# Designing a Minibinder Against a CBS Domain-Containing Protein

The target is a CBS domain-containing protein from Sulfolobaceae.

Target sequence: MKLKDVFNNTRPIRIARHTSLSEALERMDKQGVKFALIVDDSKGEEIIGIVTRSIILSSLGKGISQNEPVSKVMIKNVITINGEEDLIDTFMFMMKNNITHLLAINENGKIIGVVTLRDVLSAINKECERDID

Starting binder sequence: ERSPKEIWKEMEKLSDVLIELIRAYKKAKKKGDDEKTKKLRKRIRNVIRQLEDNLDKLEEALGEFGDEDDDD

Predicted structure:
Amino acid sequence: MKLKDVFNNTRPIRIARHTSLSEALERMDKQGVKFALIVDDSKGEEIIGIVTRSIILSSLGKGISQNEPVSKVMIKNVITINGEEDLIDTFMFMMKNNITHLLAINENGKIIGVVTLRDVLSAINKECERDID
Amino acid sequence: ERSPKEIWKEMEKLSDVLIELIRAYKKAKKKGDDEKTKKLRKRIRNVIRQLEDNLDKLEEALGEFGDEDDDD
Repeated sequence: MKLKDVFNNTRPIRIARHTSLSEALERMDKQGVKFALIVDDSKGEEIIGIVTRSIILSSLGKGISQNEPVSKVMIKNVITINGEEDLIDTFMFMMKNNITHLLAINENGKIIGVVTLRDVLSAINKECERDID
Repeated sequence: ERSPKEIWKEMEKLSDVLIELIRAYKKAKKKGDDEKTKKLRKRIRNVIRQLEDNLDKLEEALGEFGDEDDDD
């Protein structure tokens, strides 16, 4: 099974780097998404980070102003992986490197989705569940 | 109560177990050993559930300890 076959099918939203924490949280909540891609300009071409709802809430809990830009709290180490990678190889890579989120790309470098460790575990389990029933 | 570092260590141990179980599962399935295959699927499901539980705890720990220091 390849990584591209196991996306949660929910594309992340793109948020400009200077968007406030409060606006980012509001937009994520309205779209029902757990994370957003942070982009360098308003057109959203270059991805420079990732934020999660938990990161934003934690930052606010630390006393960071809700008016601060998301770029102040984003995960800057965006790790990409080819969507053609084997599912088990991807799992081992994530565990070895303590990675919970990957940005999946195709062979042309185009973003095709975001894969979480939970998505990978669910896919492994689903593959075995069909045989158990 | 576990730190994120401790949770990752446990998850790494569970992942080693999972990989061994998957290897054994594939071998048993290829041999047509239905009873062993069934047992291994149940063990795989259980290890995955433990990994998912630890991932839940990791997410809670990161949210509750959003300002964790380098060593703490």

All structures and binding effects here are computational predictions, not experimental measurements.

## 1. Positions 25 and 55

After the binder edits Y to F at position 25 and L to G at position 55, predicted affinity is about the same. On the first helix, F25 lacks the hydroxyl that hydrogen-bonds to target D131 and rests on target C128 instead. On the second, G55 gives up leucine's contacts with target L117 and R118. Binder E59 loses its salt bridge to target R118, but new packing elsewhere, including binder L51 against target F91, may compensate. The starting design remains the incumbent.

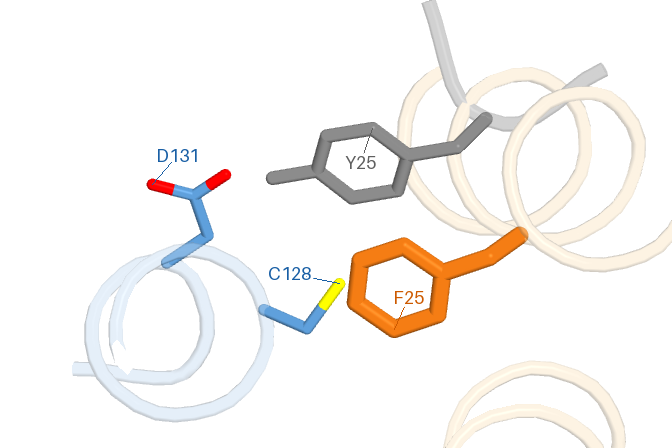
Y to F at position 25 beside target C128 and D131, with the old side chain gray, the new one orange and target residues blue. The close-ups each come from a single predicted structure, whose polar contacts are dashed; the text counts only contacts that most of the models share.

## 2. Positions 41 and 45

With R to N at position 41 and R to I at position 45, the binder is expected to bind much as before. On the second helix, N41 retains contact with target C128 and I132 and hydrogen-bonds to the C128 backbone. Position 45 trades a glancing contact with target N125 for packing against E129. Neither edit is kept.

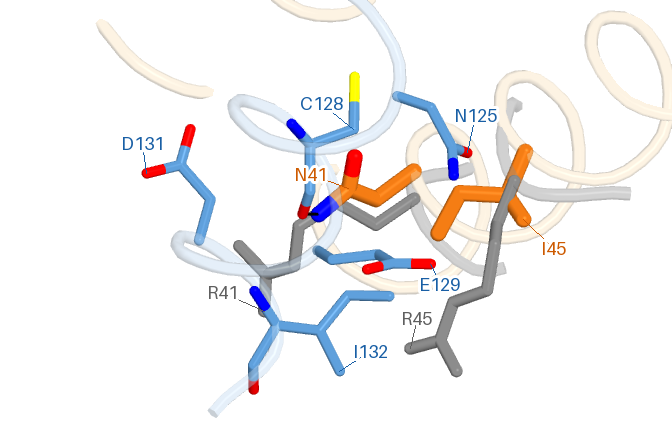
R to N at position 41 and R to I at position 45, with target N125, C128, E129 and I132.

## 3. Positions 52 and 65

Predicted binding with E to L at position 52 and F to A at position 65 improves. Binder E52, on the second helix, only grazes target R118, L121 and S122, whereas leucine settles against R118 and L121. Loop position 65 has no lasting contact in either form, although neighbouring E64 now meets target I55. Leucine plausibly suits the nonpolar surface of target L121 and the arginine's stem, but the edits are not tested separately. Both enter the new incumbent.

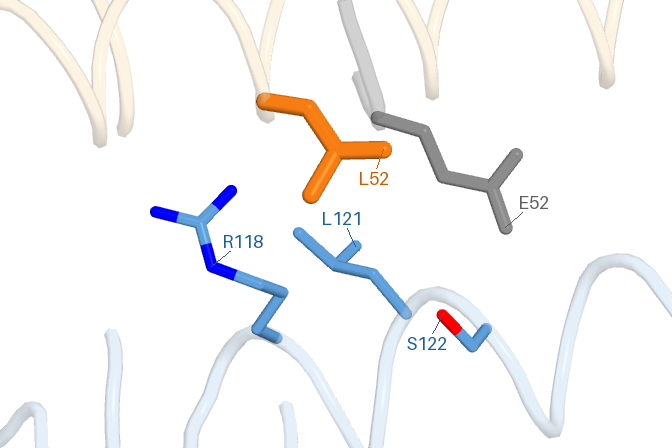
E to L at position 52, with target R118, L121 and S122.

## 4. Positions 25 and 41

Introducing Y to L at position 25 and R to G at position 41 is predicted to leave binding intact. Both original residues lie against target C128 and hydrogen-bond to its backbone, and Y25 also bonds to target D131. Leucine rests on target I132 instead, which glycine scarcely reaches. These hydrogen bonds therefore seem dispensable. The incumbent stands.

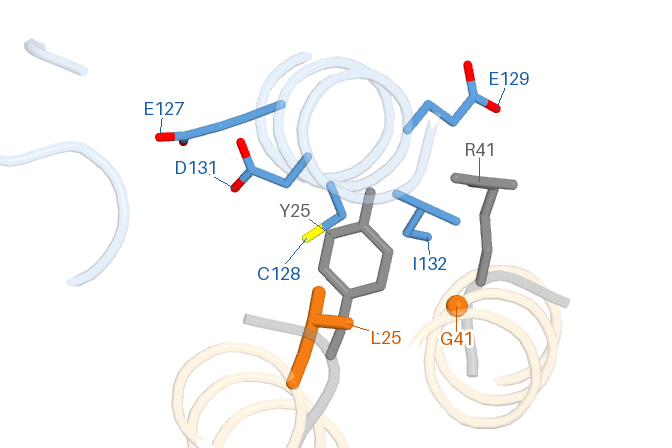
Y to L at position 25 and R to G at position 41, with target C128, D131 and I132.

## 5. Positions 29 and 68

If K to V at position 29 and E to N at position 68 are introduced, binding is expected to stay about the same. On the first helix, the shorter valine loses lysine's contact with target D131, while loop position 68 has no steady partner before or after. The salt bridge from binder R45 to target E129 also disappears. Neither edit is retained.

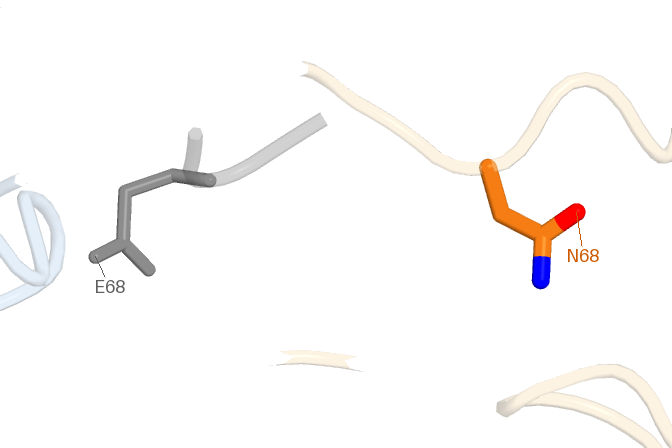
E to N at position 68, with the old binder laid onto the new pose and no target residue close enough to draw.

## 6. Positions 11 and 12

After M to I at position 11 and E to I at position 12, computed affinity is lower. On the first helix, M11 lies against target M95, which I11 only brushes, perhaps because the branched side chain has less reach. Position 12 stays at the fringe of target M95 and N98. Binder W8, R45 and E64 also lose their contacts with target I99, E129 and I55, respectively. Both edits are discarded.

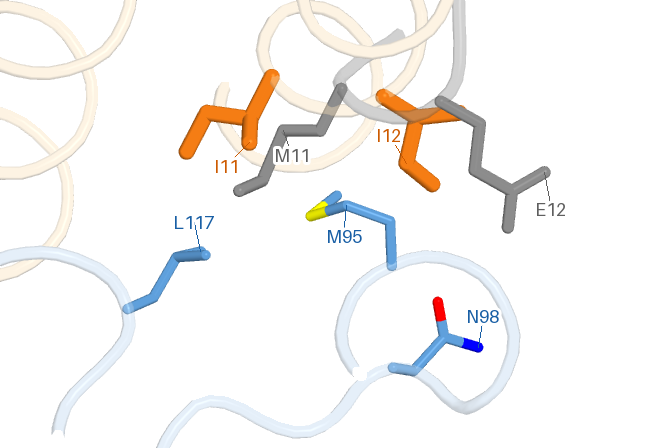
M to I at position 11 and E to I at position 12, with target M95, N98 and L117.

## 7. Positions 45 and 48

With R to Y at position 45 and I to W at position 48, the modelled binder may well bind just as before. Tyrosine forfeits the salt bridge to target E129 and merely skims N125. Midway along the second helix, W48 keeps isoleucine's contacts with target L121 and N125, loses I124 and hydrogen-bonds to the L121 backbone. That bond may help offset the losses. The incumbent is unchanged.

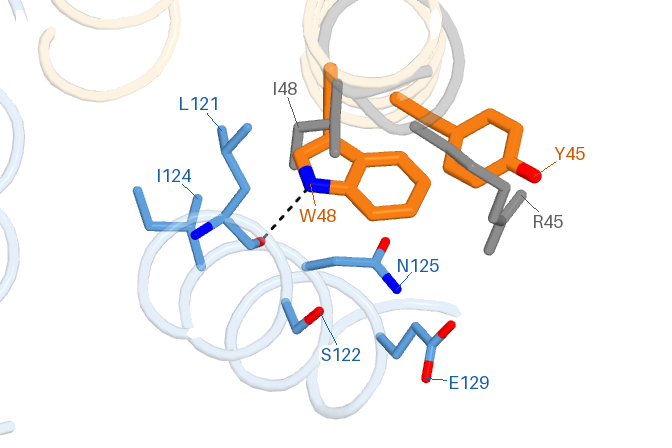
I to W at position 48 and R to Y at position 45, with target L121, I124, N125 and E129.

## 8. Positions 19 and 52

Computed binding with I to V at position 19 and L to M at position 52 holds. On the first helix, the smaller valine still reaches target F91 and M92. Methionine preserves contact with target R118 and L121 and adds S122. Both sites appear to tolerate similar hydrophobic residues, but neither edit is adopted.

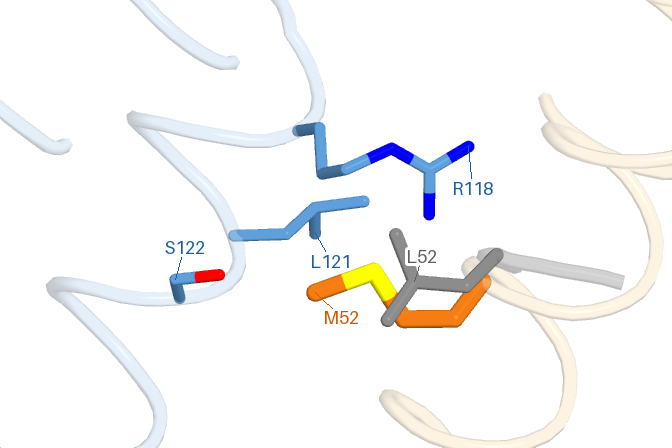
L to M at position 52, with target R118, L121 and S122.

## 9. Positions 64 and 66

Introducing E to L at position 64 and G to N at position 66 leaves predicted binding essentially intact. In the binder's terminal loop, L64 keeps glutamate's contact with target I55 and adds I75. N66 brushes target S54, where glycine has no steady contact. Extra hydrophobic packing here seems insufficient for a gain, and the incumbent stays.

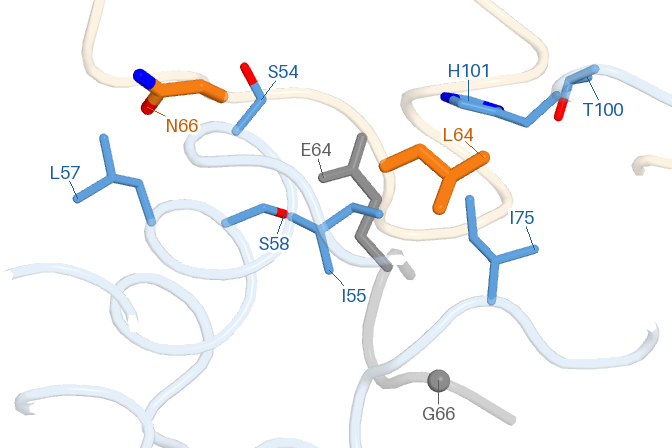
E to L at position 64 and G to N at position 66, with target S54, I55 and I75.

## 10. Positions 8 and 67

If W to M at position 8 and D to H at position 67 are introduced, binding is predicted to weaken greatly. Early in the first helix, W8 spans target M95, N98, I99 and T100, whereas methionine retains only N98. The pose shifts, and binder M11 and L55 lose target M95 and L117, respectively. Since loop position 67 has no steady contact in either form, removal of the broad indole ring is the likelier cause. The edits are dropped.

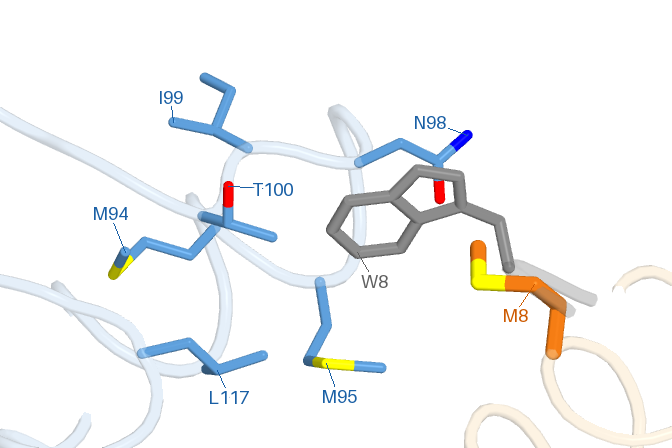
W to M at position 8, with target M95, N98, I99 and T100.

## 11. Positions 25 and 60

After Y to Q at position 25 and E to A at position 60, modelled affinity is about the same. Glutamine loses tyrosine's hydrogen bonds to target C128 and D131 and only grazes C128, again suggesting that tyrosine is replaceable. On the second helix, A60 gives up a faint contact with target K62. The incumbent remains.

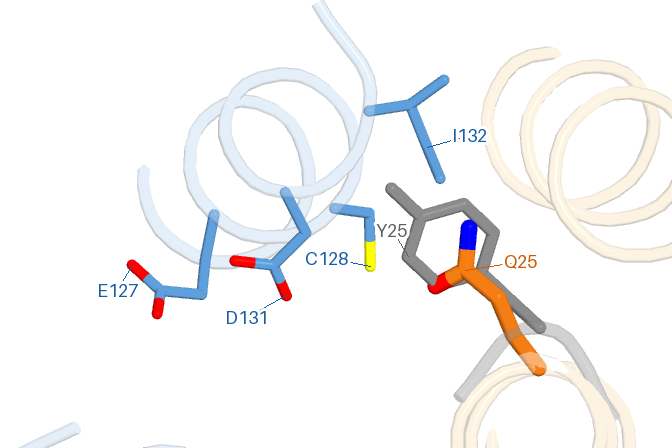
Y to Q at position 25, with target C128, D131 and I132.

## 12. Positions 25 and 64

With Y to M at position 25 and E to R at position 64, the binder is predicted to bind more avidly. M25 stays against target C128 without tyrosine's hydrogen bonds. Where binder E64 meets only target I55, arginine also reaches I75 and hydrogen-bonds to T100. Binder D67 gains a backbone hydrogen bond to target S54.

Because L64 reaches the same isoleucines without a predicted gain, the new hydrogen bonds may be what secures the loop, although a contribution from M25 cannot be excluded. This design becomes the incumbent.

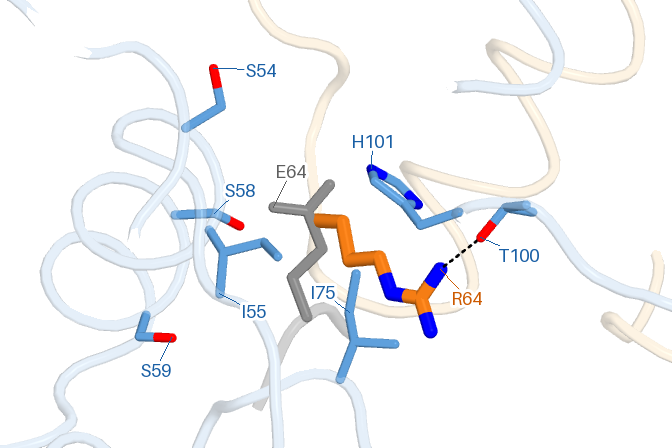
E to R at position 64, with target S54, I55, I75 and T100.

## 13. Positions 60 and 62

Predicted binding with E to D at position 60 and L to R at position 62 worsens. Neither original residue, near the end of the second helix, steadily engages the target. D60 remains free, and R62 only skirts target N98 and T100. The cost may be indirect, since the pose shifts and binder W8, G63 and R64 lose contact with target I99, S58 and I55, respectively. Neither edit is kept.

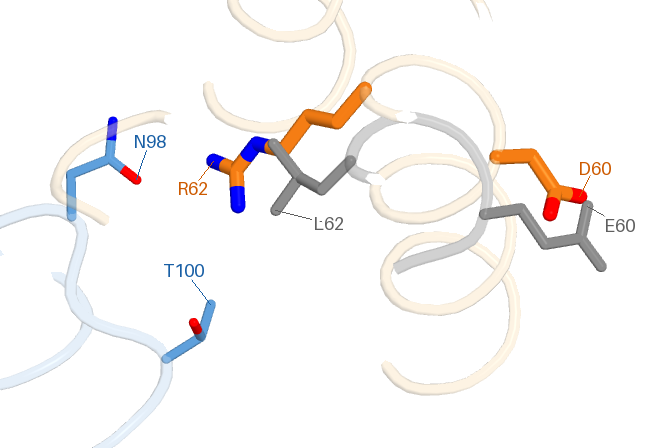
L to R at position 62 and E to D at position 60, with target N98 and T100.

## 14. Positions 18 and 64

Introducing L to I at position 18 and R to K at position 64 is expected to lower binding. Position 18, on the first helix, contacts target F91 either way. Lysine, however, loses arginine's hold on target I55, I75 and T100, and binder D67 releases target S54. Positive charge alone thus seems a poor substitute for the guanidinium group, though I18 may share the cost. The incumbent stands.

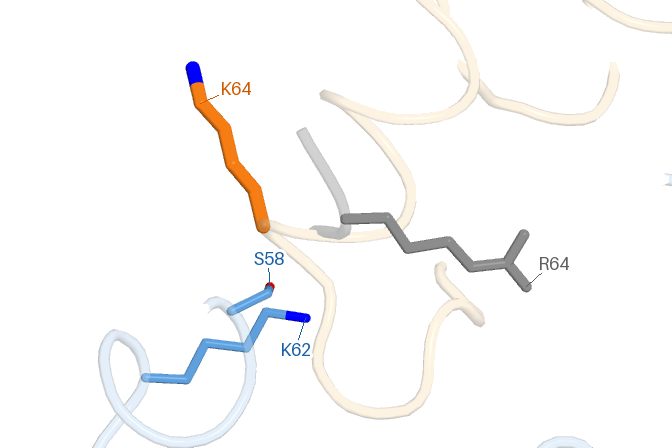
R to K at position 64, with the old binder laid onto the new pose and target S58 and K62 drawn.

## 15. Positions 15 and 60

If S to G at position 15 and E to D at position 60 are introduced, computed binding stays about the same. On the first helix, serine sits against target F91 and M95, while glycine only brushes F91. The bond from binder D67 to target S54 is lost, so it appears inessential. D60 again lacks a partner, and its tolerance here points to R62 as the liability in design 13. The edits are not retained.

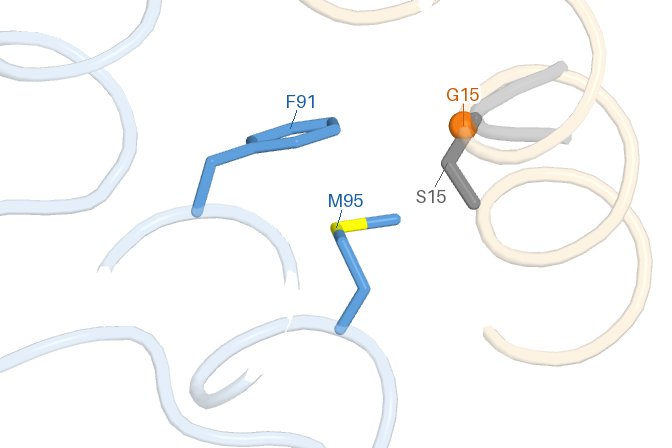
S to G at position 15, with target F91 and M95.

## 16. Positions 44 and 55

After I to V at position 44 and L to V at position 55, predicted affinity is essentially unchanged. On the second helix, V44 still meets target C128, while V55 keeps target L117 but loses R118. Smaller hydrophobic residues seem adequate, and the incumbent stays.

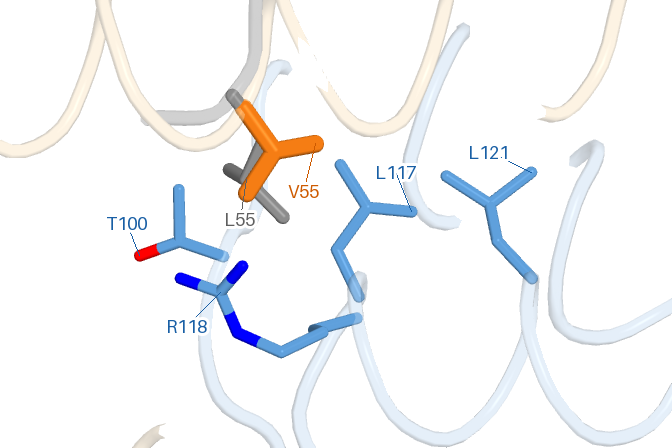
L to V at position 55, with target L117, R118 and L121.

## 17. Positions 45 and 57

With R to N at position 45 and K to E at position 57, the binder is expected to bind much as before. Asparagine exchanges the salt bridge to target E129 for a hydrogen bond to N125. Position 57, further along the second helix, has no steady target contact with either charge. Neither edit is carried forward.

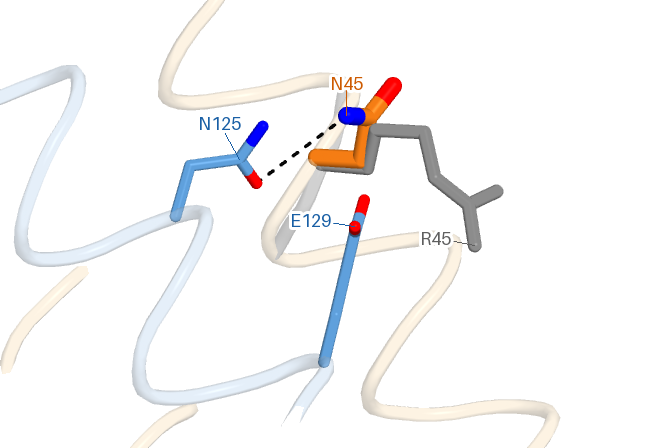
R to N at position 45, with target N125 and E129.

## The final design and the target's preferences

Design 12 is the best overall and is predicted to bind better than the start. It carries Y to M at position 25, E to L at position 52, E to R at position 64 and F to A at position 65.

Final binder sequence: ERSPKEIWKEMEKLSDVLIELIRAMKKAKKKGDDEKTKKLRKRIRNVIRQLLDNLDKLEEALGRAGDEDDDD

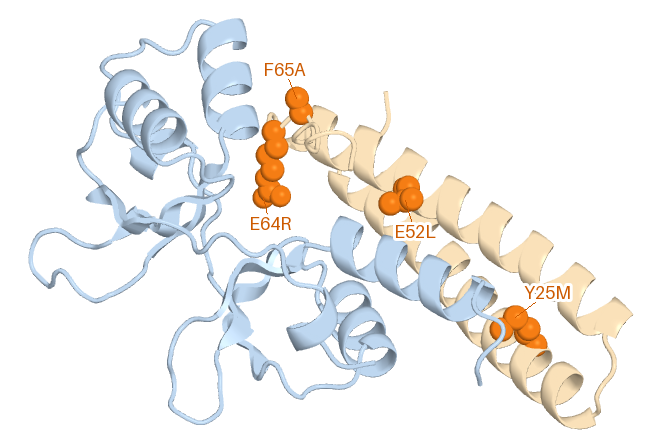
The final complex, with the target pale blue, the binder pale orange and side chains that differ from the start as orange spheres.

The predictions favor a largely hydrophobic face across both binder helices. A broad aromatic residue, W8, covers target M95, N98, I99, T100 and L117. Binder L18 and I19 meet target F91, while binder I48, L51, L52 and L55 line the target helix from L117 to N125. Conservative hydrophobic edits are tolerated at binder positions 19, 44, 52 and 55. In the loop, arginine is favored at position 64, where it combines packing against target I55 and I75 with a hydrogen bond to T100.

Polar contacts from binder positions 25, 41 and 45 appear replaceable. With the caution that all edits come in pairs, the predictions favor keeping binder W8, M11, L62 and R64, and avoiding methionine at 8, paired isoleucines at 11 and 12, arginine at 62 and lysine at 64.